# Fitting a Nanobody to a Loop and a Helix

How do you grip a surface where greasy side chains sit right beside charged ones? That is the problem at our site on a reactive intermediate/imine deaminase from Paenibacillaceae. A loop and the following helix mix isoleucine, leucine and proline with acids and amides, so a binder must cover the hydrocarbon without stranding polar groups.

Here is the target: MTMEIKYGMDELPFAASSQSDSLLFVSGQGGTDPITGKITADDLEGQTILTLENITIILSQSGLTLEDIVKVNIYLKNRSDYEQFNRIYADIIPRPYPARTLIYCDLNFDLLVEIDVIAKLRK

And here is our starting nanobody: QLQLVESGGGLVQAGGSLRLSCTASGSTFVMGWFRQGPGKEREFVASIRWLSGYPYYVDSVKGRFTISRDNAKNTLYLQMNSLKSEDTAVYYCAALATDNPTASKHWGKGTRVTVSS

Folding the sequences together gives this model.
């Protein structure tokens, strides 16, 4: 939500994240640049790295890291990207791995990957 | 409050080179450069992700400008080569701070670059 001003709109009807009890729900992220709002990589590797960095930025607002993730939802555009995605994902997401769902679907803009997460707040 | 201090601007002839620097007083997720030419709106030039070092450039500067950072000095650089008269502008450093990433972008005061023919 906070980055949607960069798309020429004042505000879109969703938040970057939402908290309920001990859980933080992070809206779907893509490989957009937080300064410009534009997609800044044209390949899967770049977009996956940038998407996970954008999730890291949002988690940090609540004092969390990728280690606090309990569920990951992944939306891939191309079935042929599955193996490359997993290699990149495994290099970035810390063990033990959270629960995960991955599906294939069309995505907004020129995105190759979109990811949302649920994380557990620290006490 | 995050402070950004630019330096390195000046007068240079077309085809020449300059290197801009921007030192940040605190931690950032992303830093970048914008510029505003005479009578024009401020436009994006380049950005770099602080953790990964992943760069992004506007098309008009690709191959001529290189953005980089030095983590130890907390400093952003823009190496500008093959300068053209249309690169004349005030160059602004911008950043998204780690301690308040929901705040609007932080801006430096700018450094002037003049490219003469």
């Amino acid at each position: 939500m906070t980055m949607e001003i960069k798309y020429g709109m004042d505000e879109l009807p969703f938040a970057a994240s939402s908290q309920s009890d001990s859980l933080l729900f992070v809206s779907g992220q893509g490989g957009t640049d937080p300064i410009t709002g534009k997609i800044t990589a044209d390949d899967l590797e770049g977009q996956t790295i940038l998407t996970l960095e954008n999730i890291t930025i949002i988690l940090s607002q609540s004092g969390l890291t990728l280690e606090d993730i309990v569920k990951v939802n992944i939306y891939l555009k191309n079935r042929s990207d599955y193996e490359q995605f997993n290699r990149i994902y495994a290099d970035i997401i810390p063990r033990p791995y959270p629960a995960r769902t991955l599906i294939y679907c069309d995505l907004n803009f020129d995105l190759l990957v979109e990811i949302d997460v649920i994380a557990k707040l620290r006490k | 409050q995050l402070q950004l201090v630019e330096s390195g601007g000046g007068l240079v002839q077309a085809g020449g080179s300059l290197r801009l620097s921007c030192t940040a007083s605190g931690s950032t997720f992303v830093m970048g450069w914008f510029r505003q030419g005479p009578g024009k709106e401020r436009e994006f030039v380049a950005s770099i992700r602080w953790l990964s070092g992943y760069p992004y450039y506007v098309d008009s500067v690709k191959g001529r400008f290189t953005i980089s950072r030095d983590n130890a000095k907390n400093t952003l650089y823009l190496q500008m080569n093959s300068l053209k008269s249309e690169d004349t502008a005030v160059y602004y450093c911008a950043a998204l701070a780690t301690d308040n990433p929901t705040a609007s972008k932080h801006w430096g005061k700018g450094t002037r670059v003049t490219v003469s023919s």

All structures and binding changes come from a model's predictions, not from measurements. Residues are numbered sequentially along each chain, without an antibody scheme.

## Along the target helix

We begin with Y54W, and predicted affinity is about the same. Binder Tyr54 rests against target Ala41, Gly46 and Leu50. Tryptophan keeps those contacts and adds a hydrogen bond to the target's Thr40 backbone, to no evident advantage. We keep tyrosine.

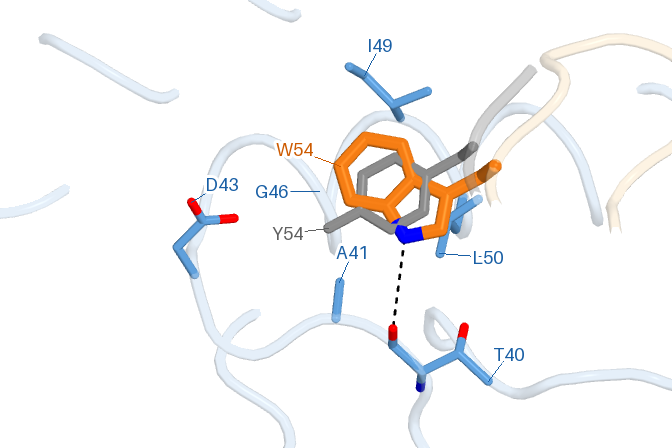
Y54W, with the old side chain gray, the new one orange, and target residues including Thr40, Ala41 and Leu50 blue. Each close-up shows one of several predicted models, with close polar atoms joined by dashes; the text goes by what most predictions agree on, which may be fewer bonds.

Next, F29R is predicted to impair binding severely. Binder Phe29 lies against target Ile57, whereas the arginine variant cannot be placed reliably. A charged group is probably a poor cover for this hydrophobic spot.

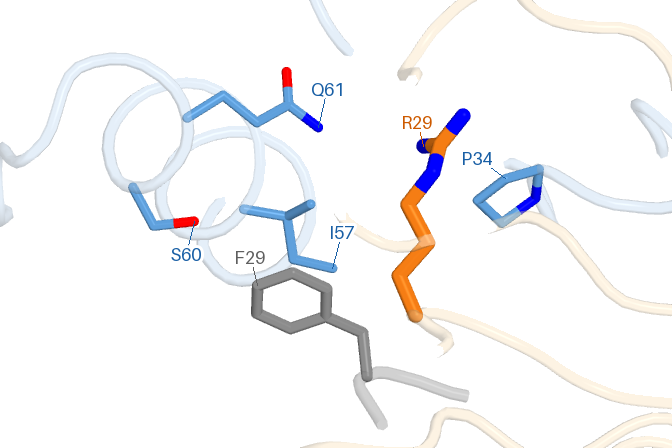
F29R beside target Pro34, Ile57, Ser60 and Gln61.

L51R leaves predicted affinity essentially unchanged. Binder Leu51 only grazes target Glu53, and arginine finds no lasting partner despite its complementary charge. Binder Phe29 picks up target Ser60, but the start remains the running best.

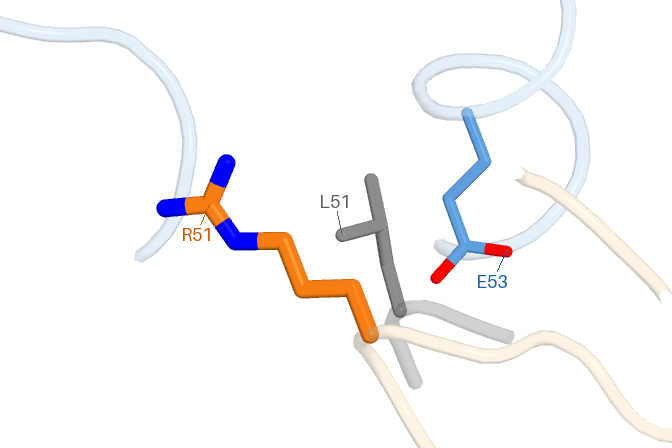
L51R near target Glu53.

With R49H/S52N, predicted affinity is far lower. Binder Arg49 forms a salt bridge with target Glu53, hydrogen-bonds to Asn54 and the Thr32 backbone, and leans on Pro34 and Leu50. Binder Ser52 holds the same glutamate through backbone and side chain. The variant has no trustworthy placement, plausibly because this network breaks, though we cannot divide the blame between the mutations.

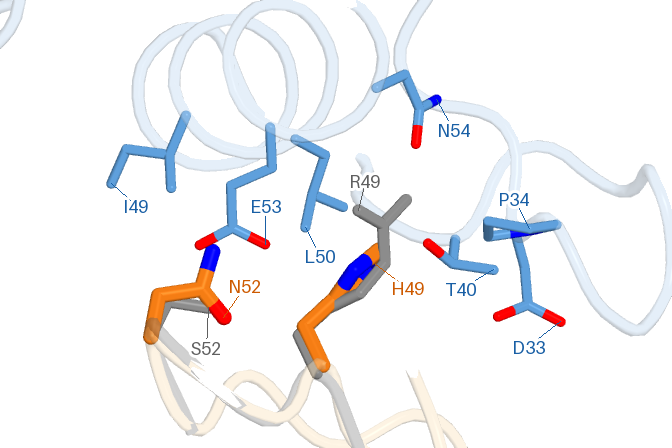
R49H/S52N laid onto the earlier design's pose, with target Pro34, Leu50, Glu53 and Asn54.

## Around the target loop and the interface edge

Now N100G/K105T, which is predicted to bind more tightly and becomes the running best. Binder position 100 has no stable contact before or after. Binder Lys105 touches target Ile35 and hydrogen-bonds to its backbone, while threonine merely brushes it. Elsewhere, binder Phe34 gains target Thr36. These contacts do not clearly explain the gain, and neither mutation can claim it alone.

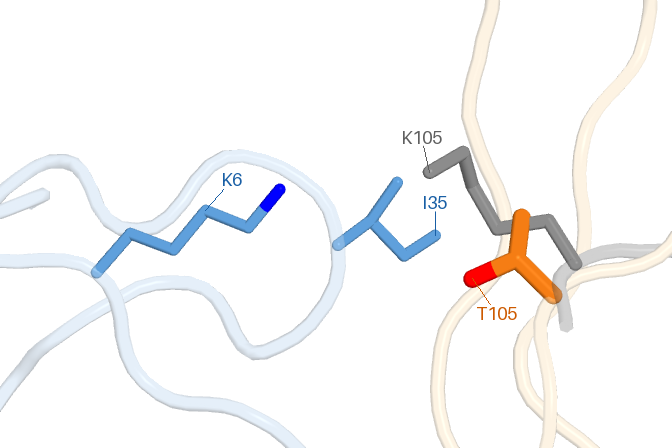
K105T with target Lys6 and Ile35.

On that background, R49K is predicted to bind far more weakly. Arginine ties the target's Thr32 backbone to Glu53 and Asn54; with lysine, the arrangement of the complex is uncertain. Lysine keeps the charge, so the likely requirement is arginine's reach and its flat fan of hydrogen-bond donors.

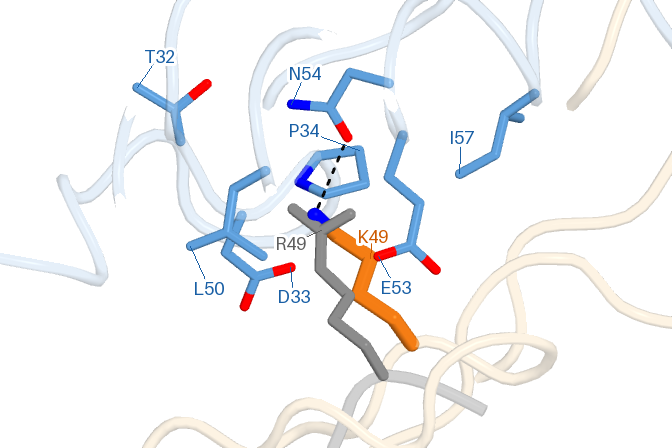
R49K among target Thr32, Pro34, Leu50, Glu53 and Asn54.

P101Y makes no appreciable difference to predicted affinity. Both proline and tyrosine only skim target Gln61, so the larger ring seems to find nothing useful. Proline stays.

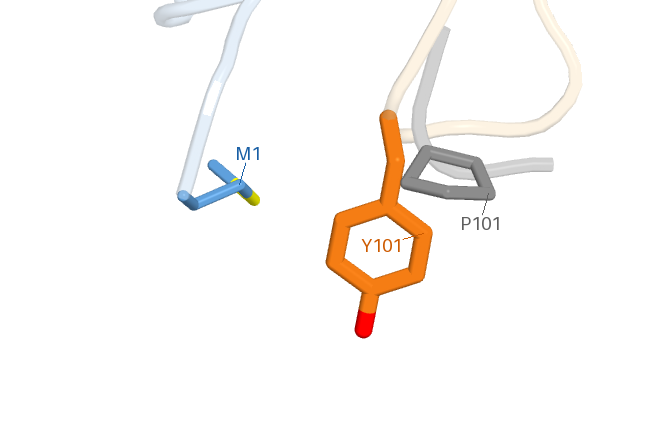
P101Y with target Met1.

## Where the loop meets the helix, and beyond

Y56F is predicted to bind about as tightly as the running best. Either ring rests on target Thr40, suggesting that the hydroxyl contributes little. The mutation is not kept.

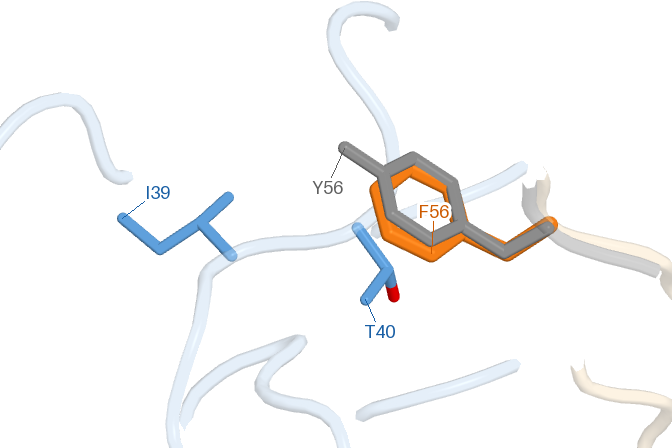
Y56F beside target Ile39 and Thr40.

Y56L is predicted to improve binding, and we carry it forward. Where tyrosine reaches only target Thr40, leucine nestles among Ile39, Thr40, Ala41 and Leu50. Binder Phe44 also gains target Ile39, and binder Lys62 forms a salt bridge with target Asp42, although binder Val30 and Leu96 release target Ile35. A compact, branched side chain may let the surfaces settle closer here than a ring does.

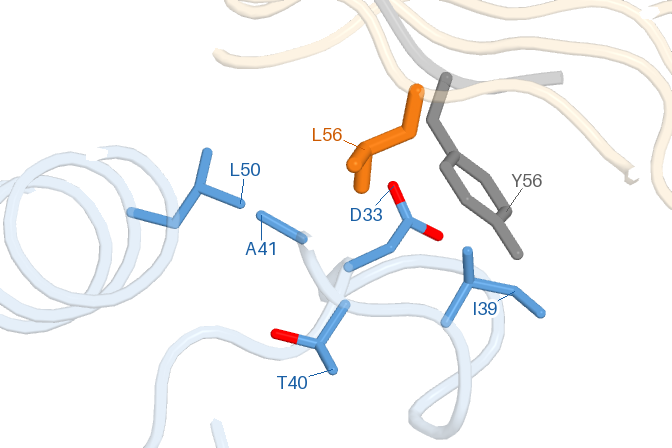
Y56L with target Ile39, Thr40, Ala41 and Leu50.

With S104L, predicted affinity holds level. Neither side chain engages the target consistently, so the added hydrocarbon apparently has nothing to cover. We keep serine.

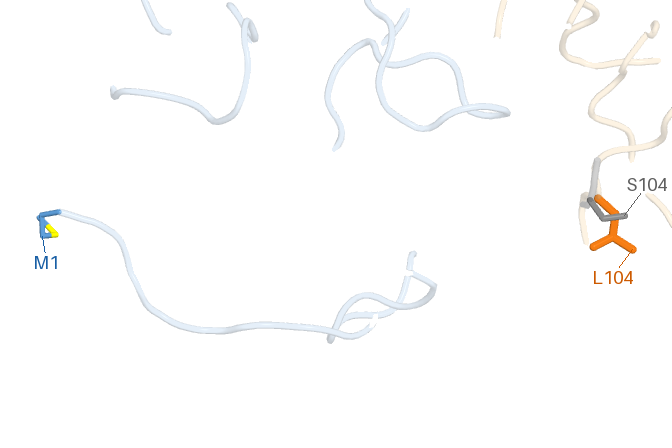
S104L with target Met1.

This round pairs F29Y/L56Y, and predicted affinity is lower. Binder Tyr29 keeps target Ile57 and adds a hydrogen bond to Ser60. Binder Tyr56, however, retreats to target Thr40 alone, and the binder loses both Phe44's contact with target Ile39 and Lys62's salt bridge. Undoing the leucine could account for the decline, leaving the effect of F29Y itself unresolved.

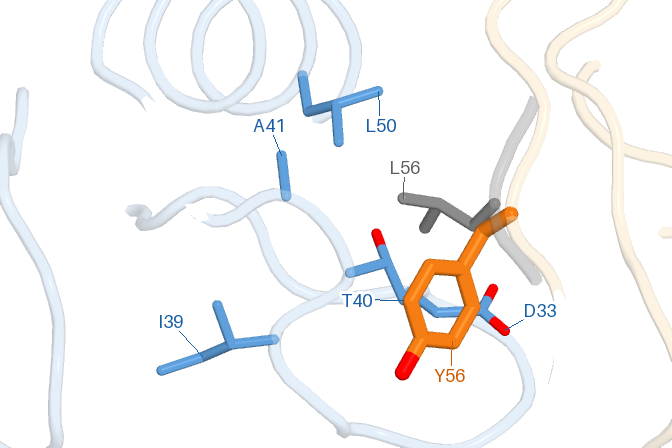
L56Y with target Ile39, Thr40, Ala41 and Leu50.

## Around the helix's C-terminal turns

F29I is predicted to impair binding greatly. Isoleucine still touches target Ile57, but the nanobody shifts: its Phe44 and Leu56 lose target Ile39 and its Tyr54 loses target Ala41, while its Val30 regains target Ile35. Hydrophobicity alone seems insufficient; the ring's shape may help seat the whole binder.

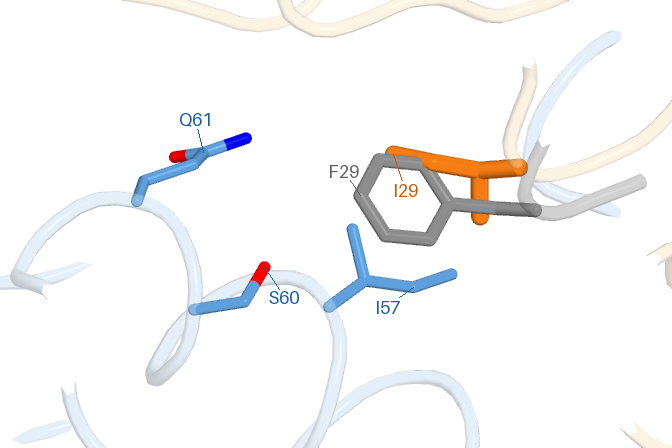
F29I beside target Ile57, Ser60 and Gln61.

For T102L, predicted affinity is much the same. Binder Thr102 contacts target Met1, whereas leucine lies against Ile57 and Gln61. Binder Ala103 loses its backbone hydrogen bond to that glutamine, so this may be an even trade. Threonine stays.

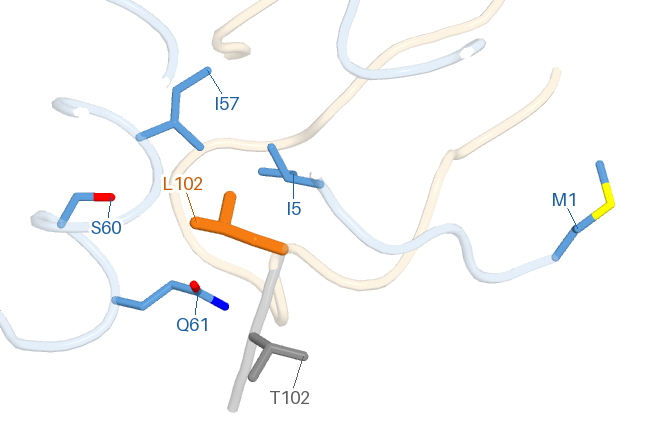
T102L with target Met1, Ile57 and Gln61.

The S47A/T102F variant is predicted to bind much more weakly. Alanine removes binder Ser47's hydrogen bond to target Asp33, and position 102 exchanges target Met1 for a glancing contact with Gln61. The nanobody moves: its Phe34, Phe44 and Arg49 lose their packing against target Thr36, Ile39 and Glu53, respectively, while its Phe29 gains target Ser60. The missing hydroxyl, the bulky ring or both could be responsible.

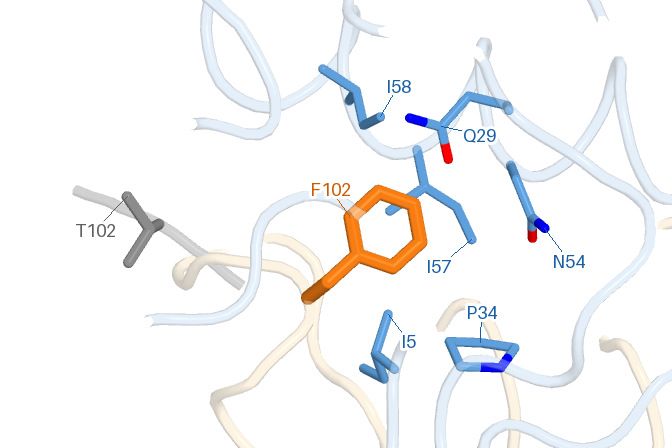
T102F, with the old binder laid onto the new pose, near target Pro34, Asn54, Ile57 and Ile58.

T102Q is predicted to leave binding about where it is. Glutamine gives up threonine's contact with target Met1 and scarcely reaches Gln61, suggesting that the methionine contact matters little. The running best stands.

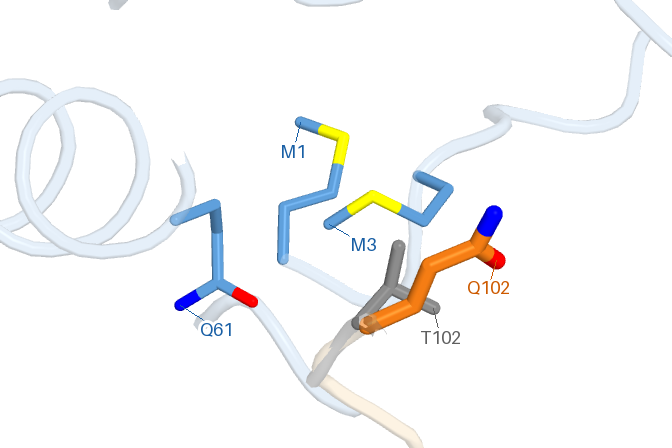
T102Q with target Met1, Met3 and Gln61.

Predicted affinity is far lower with L56F/T102N. Binder Phe56 retains only target Thr40, and binder Asn102 leaves target Met1 without finding another steady partner. Binder Val30 regains target Ile35, but the binder's Lys62 salt bridge disappears, as do its Phe34 and Phe44 contacts with target Thr36 and Ile39. This resembles the earlier return of a ring at position 56, though T102N may contribute too.

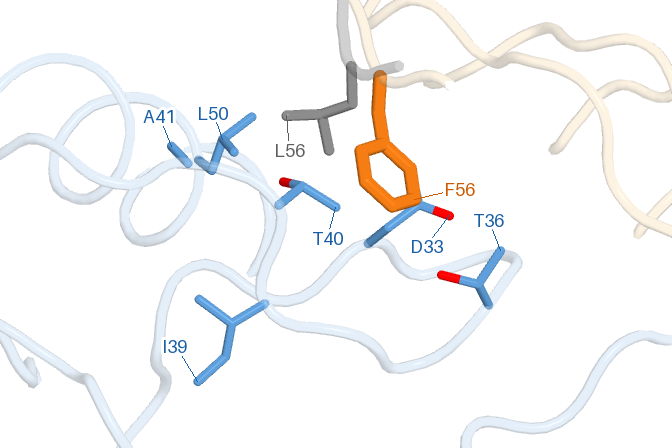
L56F with target Thr36, Ile39, Thr40, Ala41 and Leu50.

T98V is predicted to improve binding and gives us a new running best. Binder Thr98 hydrogen-bonds to target Gln61; valine, with a methyl replacing the hydroxyl, rests against it instead. That glutamine now bonds to the backbone of binder Pro101 rather than Ala103, which stays alongside it, and binder Phe29 gains target Ser60. Perhaps releasing the glutamine lets the binder's loop fit more snugly.

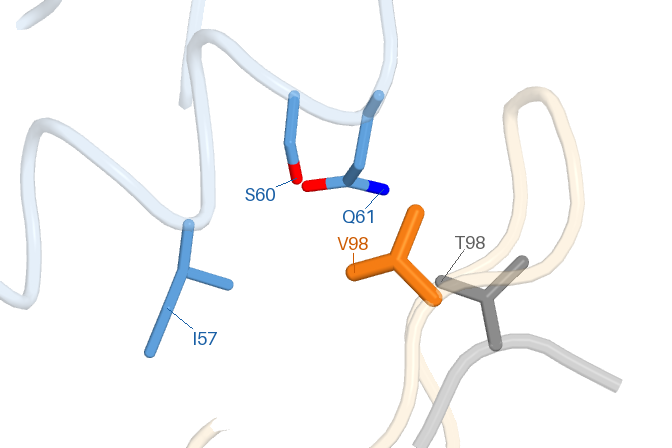
T98V beside target Ile57, Ser60 and Gln61.

## The whole interface

The best design overall carries Y56L/T98V/N100G/K105T. Its interface is modelled with confidence, and its predicted affinity is far higher than the start's.

Its sequence is: QLQLVESGGGLVQAGGSLRLSCTASGSTFVMGWFRQGPGKEREFVASIRWLSGYPLYVDSVKGRFTISRDNAKNTLYLQMNSLKSEDTAVYYCAALAVDGPTASTHWGKGTRVTVSS

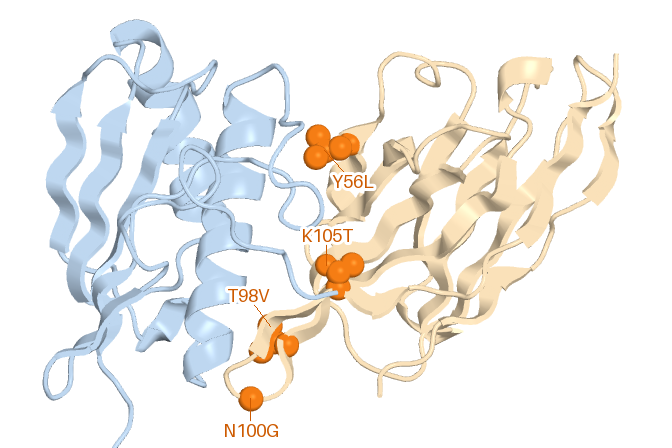
The final complex, with the target pale blue, the binder pale orange, and side chains that differ from the start as orange spheres.

So what does this target want? At the polar centre, the predictions favor binder Arg49 linking the target's Thr32 backbone, Glu53 and Asn54. Binder Ser47 and Ser52 supply hydroxyls to target Asp33 and Glu53, although neither serine is tested alone.

Around that centre, they favor shaped hydrophobic contacts: an aromatic Phe29 over target Ile57, a compact Leu56 between target Ile39 and Leu50, and a small Val98 against target Gln61. Binder position 54 accepts tyrosine or tryptophan, and Gly100 with Thr105 is favored as a pair. The single mutations tried at binder positions 51, 101, 102 and 104 change little.

The predictions argue against lysine in place of the binder's Arg49, arginine or isoleucine at position 29, and a ring at position 56. Matching charge or greasiness is only a beginning here; the side chain also needs the shape to fit.